The target was the psi subunit of Shewanella DNA polymerase III: MNSYLHAMGITEWQPKSAQITEGLWLLSDNSAEVSLEHPLVQEVLKLLDVDSRDCQIASSDTAAKIASANVLWDMRAQAQTGRLRSQPLPMLCQSAQGKRDLWQQIWQLQVQQQQ

The starting design was a 72-residue minibinder: MEEEKKRKRKAAARALLRSFMKQFRKLMKKLKKAAKKAAGGSEEAKKEVRKLQKKLRKMYKITQKLFDLLPA

The site lay mainly on two helical stretches of the target. One presented Leu40, Val44 and Leu47 beside the charged Glu43 and Lys46. The other ran from Lys99 and Arg100, past Trp103 and Trp107, to Gln110 and Val111, with Gln114 in the loop beyond. The binder laid two helices across this surface, with Leu17, Met21, Phe24 and Met28 packing from the first, and Tyr60, Thr63, Gln64, Phe67 and Leu70 from the second. All structures and binding effects described here were computed, not measured in a laboratory.

## Round 1: L17I

The predicted interface with L17I was likely worse than that of the starting design. Leu17, on the binder's first helix, had rested against target Leu47 and Trp103, and the variant could not be placed reliably. Isoleucine is as hydrophobic as leucine but branches next to the backbone, which may have suited this helical position less well. Leucine stayed.

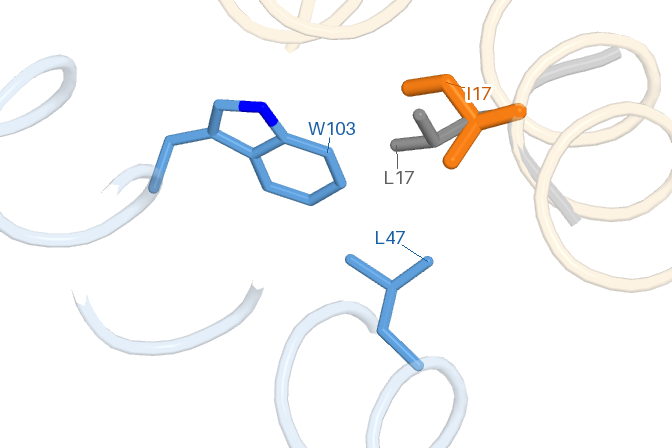
L17I laid onto the earlier pose by target Leu47 and Trp103, with the old side chain gray, the new one orange and target residues blue. Dashes in these pictures mark polar contacts in a single prediction; some don't hold up in repeat predictions, and the text doesn't count them.

## Round 2: R25T and L70Y

R25T with L70Y probably brought a loss in predicted affinity, and both were dropped. Binder Arg25 had hydrogen-bonded to target Gln110 and the Leu47 backbone, while binder Leu70 lay against target Leu40 and Glu43. No dependable pose emerged, so threonine's short reach and tyrosine's bulk both remained possible causes.

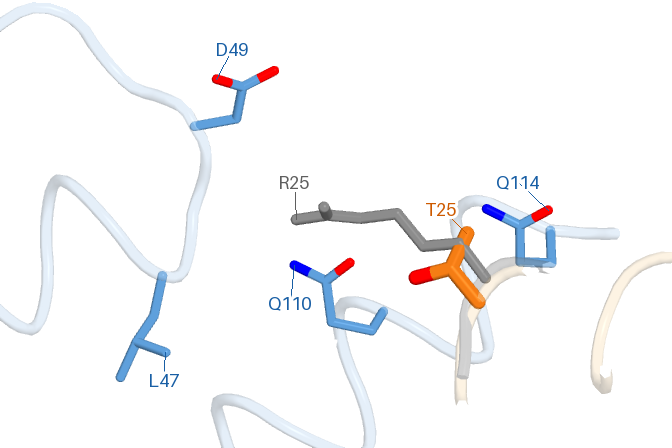
R25T overlaid on the earlier pose, with target Leu47, Asp49, Gln110 and Gln114.

## Round 3: F67L

With the starting design as the baseline, F67L lowered the predicted affinity and was rejected. Binder Phe67 had bridged both target helices, touching Leu40, Val44 and Leu47 on one and Lys99, Leu102, Trp103 and Ile106 on the other. The variant's placement was uncertain, but a smaller, nonaromatic side chain plausibly underfilled this hydrophobic pocket.

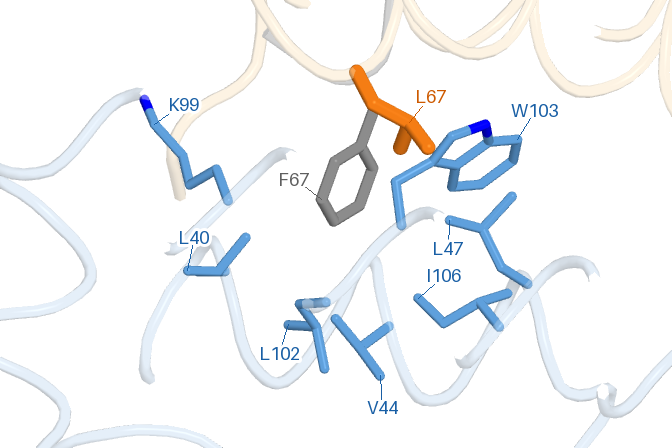
F67L on the earlier pose, among target residues including Leu40, Leu47, Trp103 and Ile106.

## Round 4: K32R and F67W

Following K32R and F67W, the binder was predicted to bind about as strongly as before. Binder Trp67 kept most of the pocket contacts, losing target Val44 but adding a hydrogen bond to the backbone of target Lys99. Binder Arg32 leaned on target Gln114, which lysine had only grazed. The pocket apparently accepted a larger ring, but neither mutation was kept.

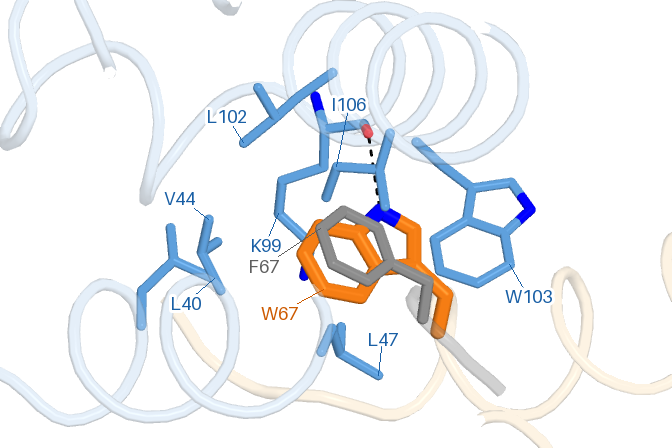
F67W among target residues including Val44, Leu47, Lys99 and Trp103.

## Round 5: K29E

The modelled interface with K29E was likely on a par with that of the starting design. Lysine and glutamate alike only brushed target Gln114 from the binder's first helix, perhaps explaining why reversing the charge mattered little. Binder Met28 lost its contact with target Val111 at no evident cost. Lysine remained.

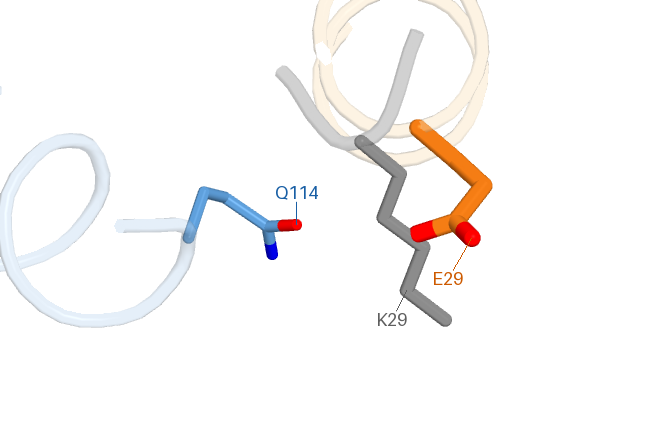
K29E beside target Gln114.

## Round 6: R18Y and Y60M

The prediction for R18Y with Y60M was a probable loss in affinity, and the pair was discarded. Binder Arg18 had formed a salt bridge with target Glu43, though near the like charge of target Lys46, and binder Tyr60 had lain against target Trp103 and Trp107. Losing either the charge pair or the aromatic packing could have mattered, and there was no trustworthy new pose to inspect.

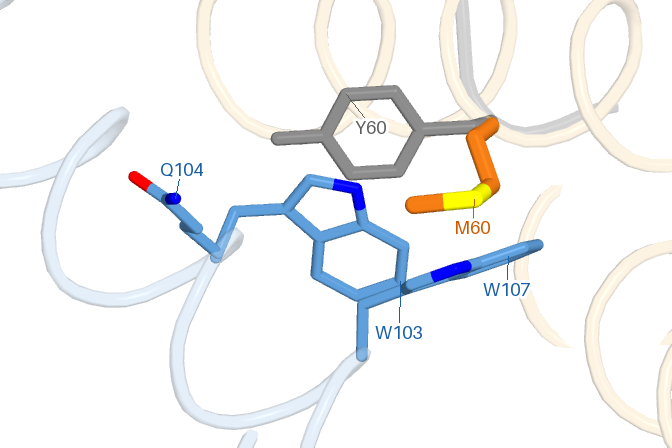
Y60M superimposed on the earlier pose, with target Trp103, Gln104 and Trp107.

## Round 7: R14Q, T63H and A72T

Relative to the starting design, R14Q, T63H and A72T lowered the computed affinity. Binder Arg14 had paired with target Glu43, binder Thr63 had hydrogen-bonded to target Trp103, and the binder's terminal Ala72 had touched target Cys93. The new arrangement was unresolved. Glutamine lacked the charge for a salt bridge and histidine may have crowded the tryptophan, but neither effect was isolated. All three were dropped.

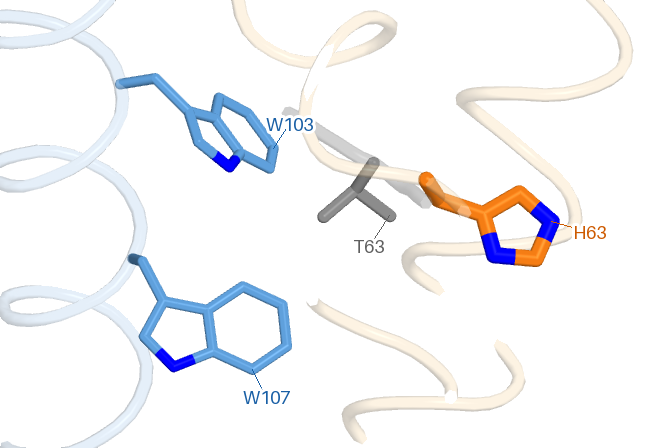
T63H laid onto the earlier pose, next to target Trp103 and Trp107.

## Round 8: L17F and P71V

After L17F and P71V, predicted binding was about as strong as before. Binder Phe17 met target Leu47 and Trp103, as leucine had. At the end of the binder's second helix, Val71 traded proline's contact with target Pro39 for Leu40 and Lys99, including a backbone hydrogen bond to the lysine. Meanwhile, binder Arg18 lost its salt bridge and binder Met21 left target Trp103, so gains and losses may have cancelled. Neither mutation was retained.

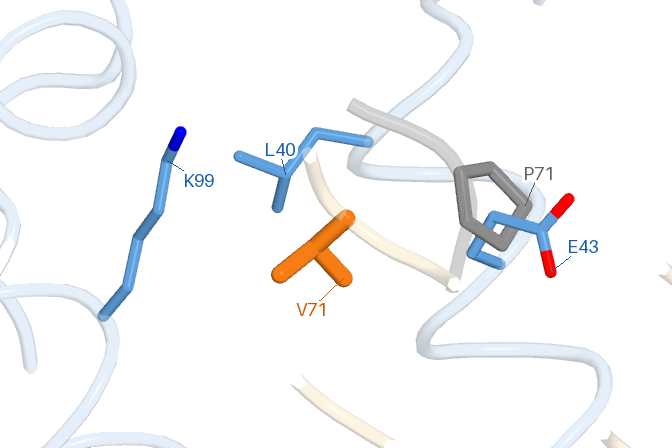
P71V near target Leu40, Glu43 and Lys99, with the old binder laid onto the new pose.

## Round 9: M28Q and M59I

The predicted interface with M28Q and M59I was likely better than that of the starting design, making this the best design so far. Binder Ile59 packed against target Trp107, which methionine had scarcely reached. Binder Gln28 kept methionine's contact with target Gln114 but gave up Val111. Hydrophobic cover for the tryptophan was a plausible reason, although neither mutation was tested alone.

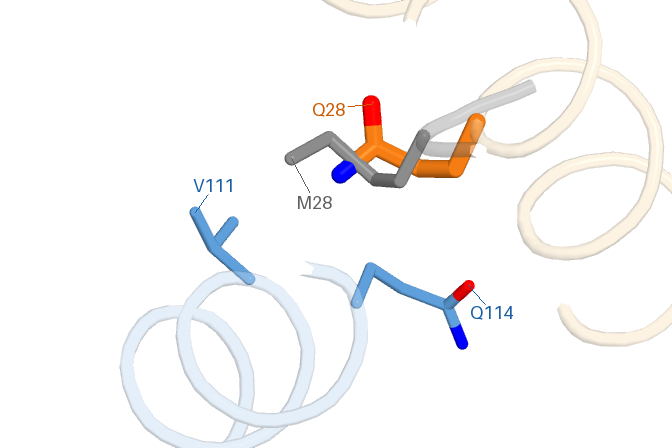
M28Q with target Val111 and Gln114.

## Round 10: I59A and F67I

I59A with F67I probably caused a large loss in predicted affinity against the best design so far, and both were rejected. One shortened the binder side chain touching target Trp107, and the other removed the ring from the pocket beside target Trp103. The complex could not be modelled with confidence, but two hydrophobic contacts may have weakened at once.

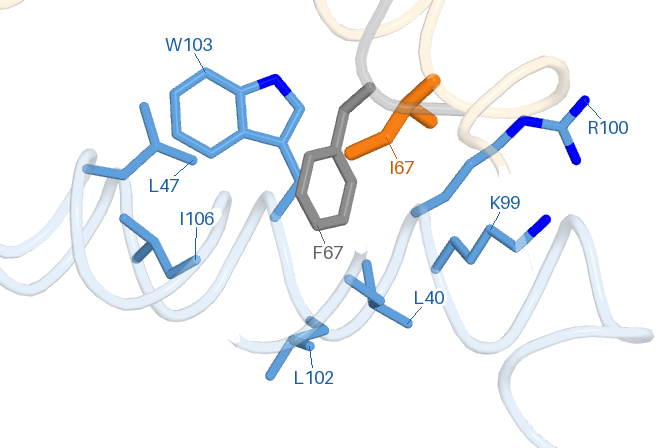
F67I among target residues including Leu40, Leu47, Trp103 and Ile106.

## Round 11: F24M

With the best design so far as the baseline, F24M greatly raised the predicted affinity and was carried forward. On the binder's first helix, Met24 touched target Trp107 and Gln110, just as phenylalanine had, while binder Gln28 gained contact with target Val111. These contacts hardly explained so large an effect. A slimmer side chain perhaps let the helix settle more comfortably.

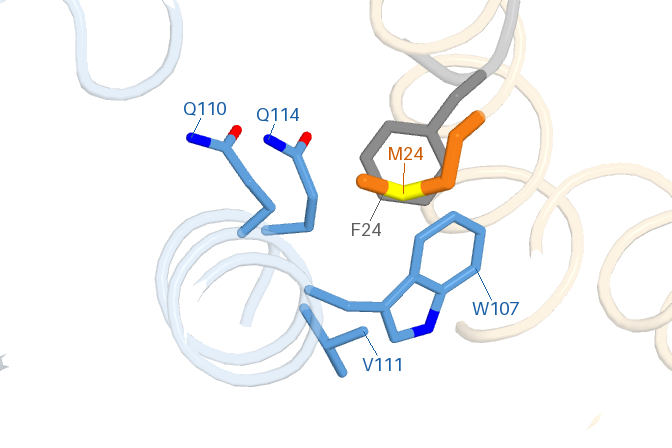
F24M facing target Trp107, Gln110, Val111 and Gln114.

## Round 12: Q64T and P71T

Following Q64T and P71T, the binder was expected to bind more strongly, and both were kept. Binder Thr64 still touched target Arg100 but lost Trp103. Binder Thr71 exchanged target Pro39 for Leu40 and Lys99, with a backbone hydrogen bond to the latter. Binder Arg18 swapped its salt bridge to target Glu43 for a hydrogen bond to the target's Lys46 backbone. Similar contacts had accompanied valine in round 8 without a net gain, so they were not a complete explanation.

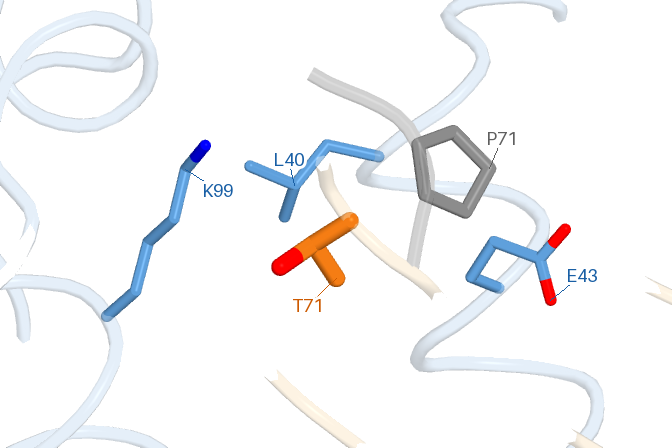
P71T with target Leu40, Glu43 and Lys99, the old binder overlaid on the new pose.

## Round 13: D68L

The computed interface with D68L was likely equal to that of the best design so far. Binder Asp68 had formed a salt bridge with target Arg100, whereas leucine lay against target Ala96, Lys99 and Arg100. Lysine and arginine have long nonpolar stems, so packing may have compensated for the lost charge pair. Aspartate stayed.

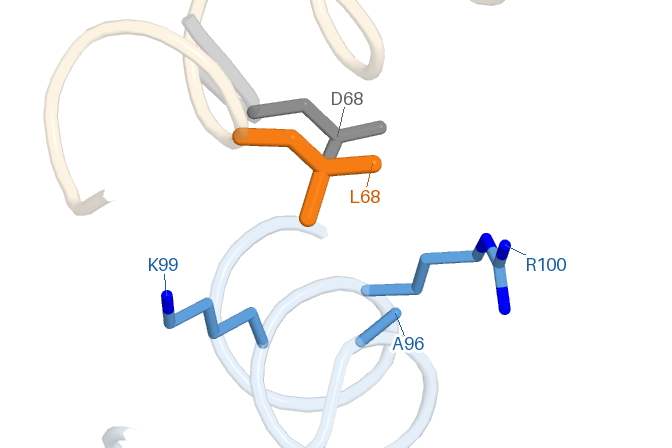
D68L against target Ala96, Lys99 and Arg100.

## Round 14: R14Q and Y60Q

The prediction for R14Q with Y60Q pointed to a probable drop in affinity, and neither was kept. Binder Gln14 made a hydrogen bond to target Glu43 in place of a salt bridge. Binder Gln60 still reached target Trp107 but lost Trp103 and Gln104, and the hydrogen bond to target Trp103 passed from binder Thr63 to Thr64. Weaker charge pairing, reduced aromatic packing or both could have been responsible.

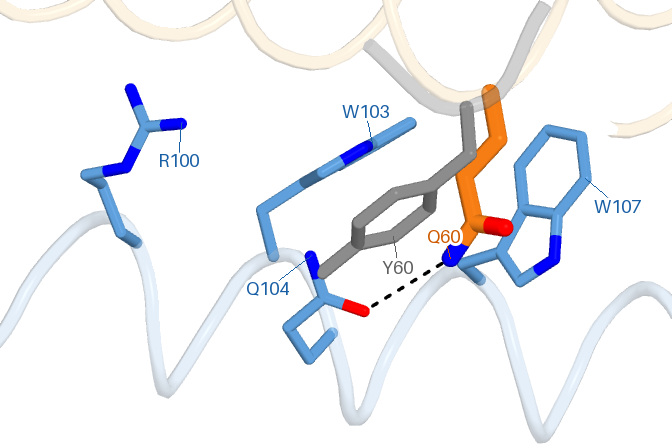
Y60Q with target Arg100, Trp103, Gln104 and Trp107.

## Round 15: M24A, R25K and L70I

Against the best design so far, M24A, R25K and L70I raised the modelled affinity, and all three were adopted. Binder Ala24 touched target Trp107 and Val111 in place of Trp107 and Gln110. Binder Arg25 had by then touched only target Gln114, whereas Lys25 added Gln110, Val111 and a backbone hydrogen bond to Gln114. Binder Ile70 kept target Glu43 but lost Leu47.

Binder Met21, Gln28 and Leu56 also gained contacts with target Val111, Gln112 and Trp107, respectively, while a few contacts elsewhere lapsed. The small alanine may have allowed a closer approach, but the credit belonged to the set.

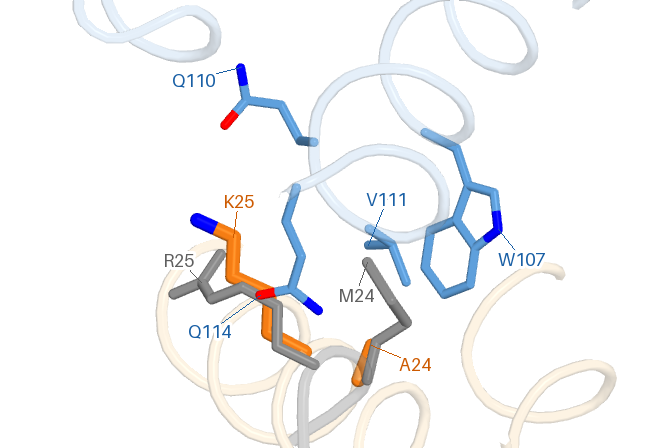
R25K and M24A beside target Trp107, Gln110, Val111 and Gln114.

## Round 16: L17V, K29H and I70Q

After L17V, K29H and I70Q, the binder was predicted to bind more weakly, and the set was discarded. Binder Val17 still touched target Leu47 and Trp103, and binder Gln70 still met target Glu43. Binder His29 only grazed target Gln114, where lysine had come to pack. These modest changes left the cause unclear, though valine shares the branching of the isoleucine in round 1.

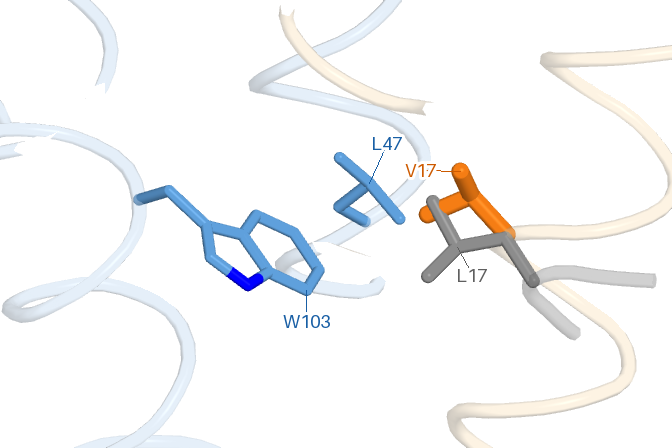
L17V with target Leu47 and Trp103.

## Round 17: A35E

The predicted interface with A35E likely matched that of the best design so far. Neither side chain at this position, late in the binder's first helix, held a lasting contact with the target, so the new charge presumably had no partner there. The mutation was not kept.

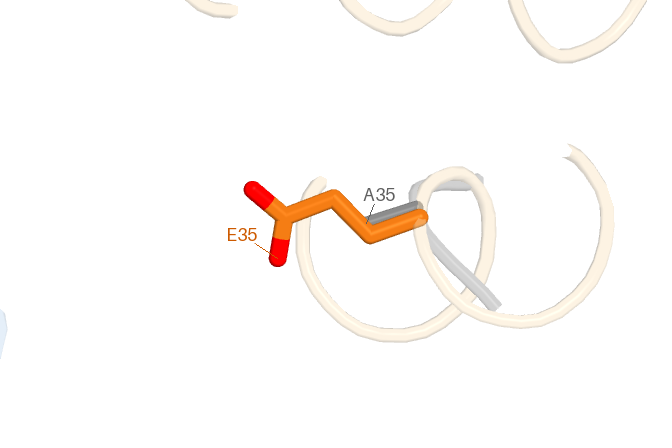
A35E, with no target residue near enough to draw.

## Round 18: E44G

E44G probably made no real difference to predicted affinity. Neither glutamate nor glycine engaged the target steadily from this part of the binder's second helix. Glycine generally destabilizes helices, but no binding penalty was apparent here. Glutamate remained.

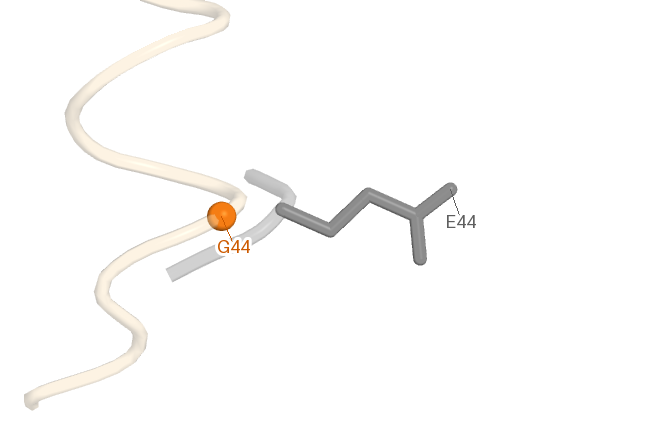
E44G, with no target residue in drawing range.

## Round 19: K30R and A72S

Compared with the best design so far, K30R and A72S left the computed affinity at baseline. Binder position 30 made no persistent target contact with either side chain, and terminal Ser72, like alanine, only skimmed target Lys99. These were mild changes at the periphery, and neither was adopted.

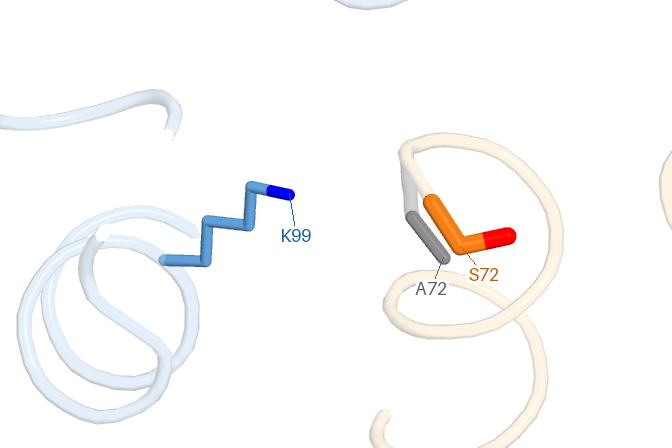
A72S near target Lys99.

## What the target wanted

The best design overall came from round 15 and was predicted to bind far better than the start. Its net mutations were F24A, R25K, M28Q, M59I, Q64T, L70I and P71T: MEEEKKRKRKAAARALLRSFMKQAKKLQKKLKKAAKKAAGGSEEAKKEVRKLQKKLRKIYKITTKLFDLITA

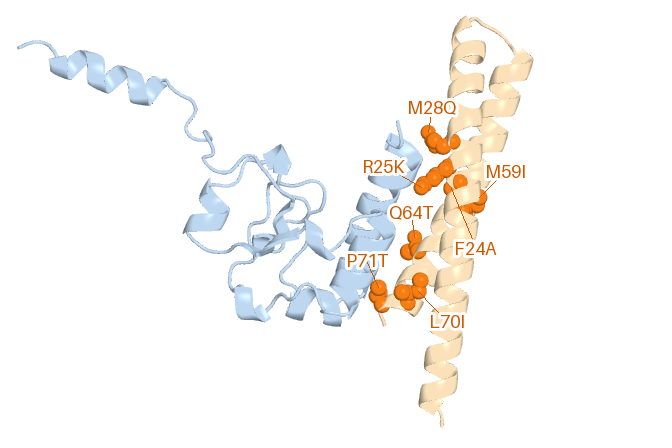
The final complex, with the target pale blue, the binder pale orange and side chains that differ from the start as orange spheres.

The predictions favored an aromatic ring at binder position 67, between the target's helices, and close packing around target Trp103 and Trp107. Binder Leu17, Met21, Ile59 and Tyr60 supplied much of that packing, and Thr63 added a hydrogen bond. At binder position 24 they favored something less bulky than phenylalanine: methionine gave a large gain alone, and alanine was part of a further one.

At the edges, the favored design paired binder Arg14 with target Glu43, set binder Lys25 and Gln28 near target Val111, and placed binder Thr64 and Thr71 by target Arg100 and Lys99. The evidence for these came only from combined mutations.

The clearest things to avoid in the binder were an aliphatic residue at 67 and branching next to the backbone at 17. Combinations that removed Arg14, Tyr60 or Thr63 were also disfavored, while mutations away from the interface, at binder positions 30, 35 and 44, offered no predicted benefit.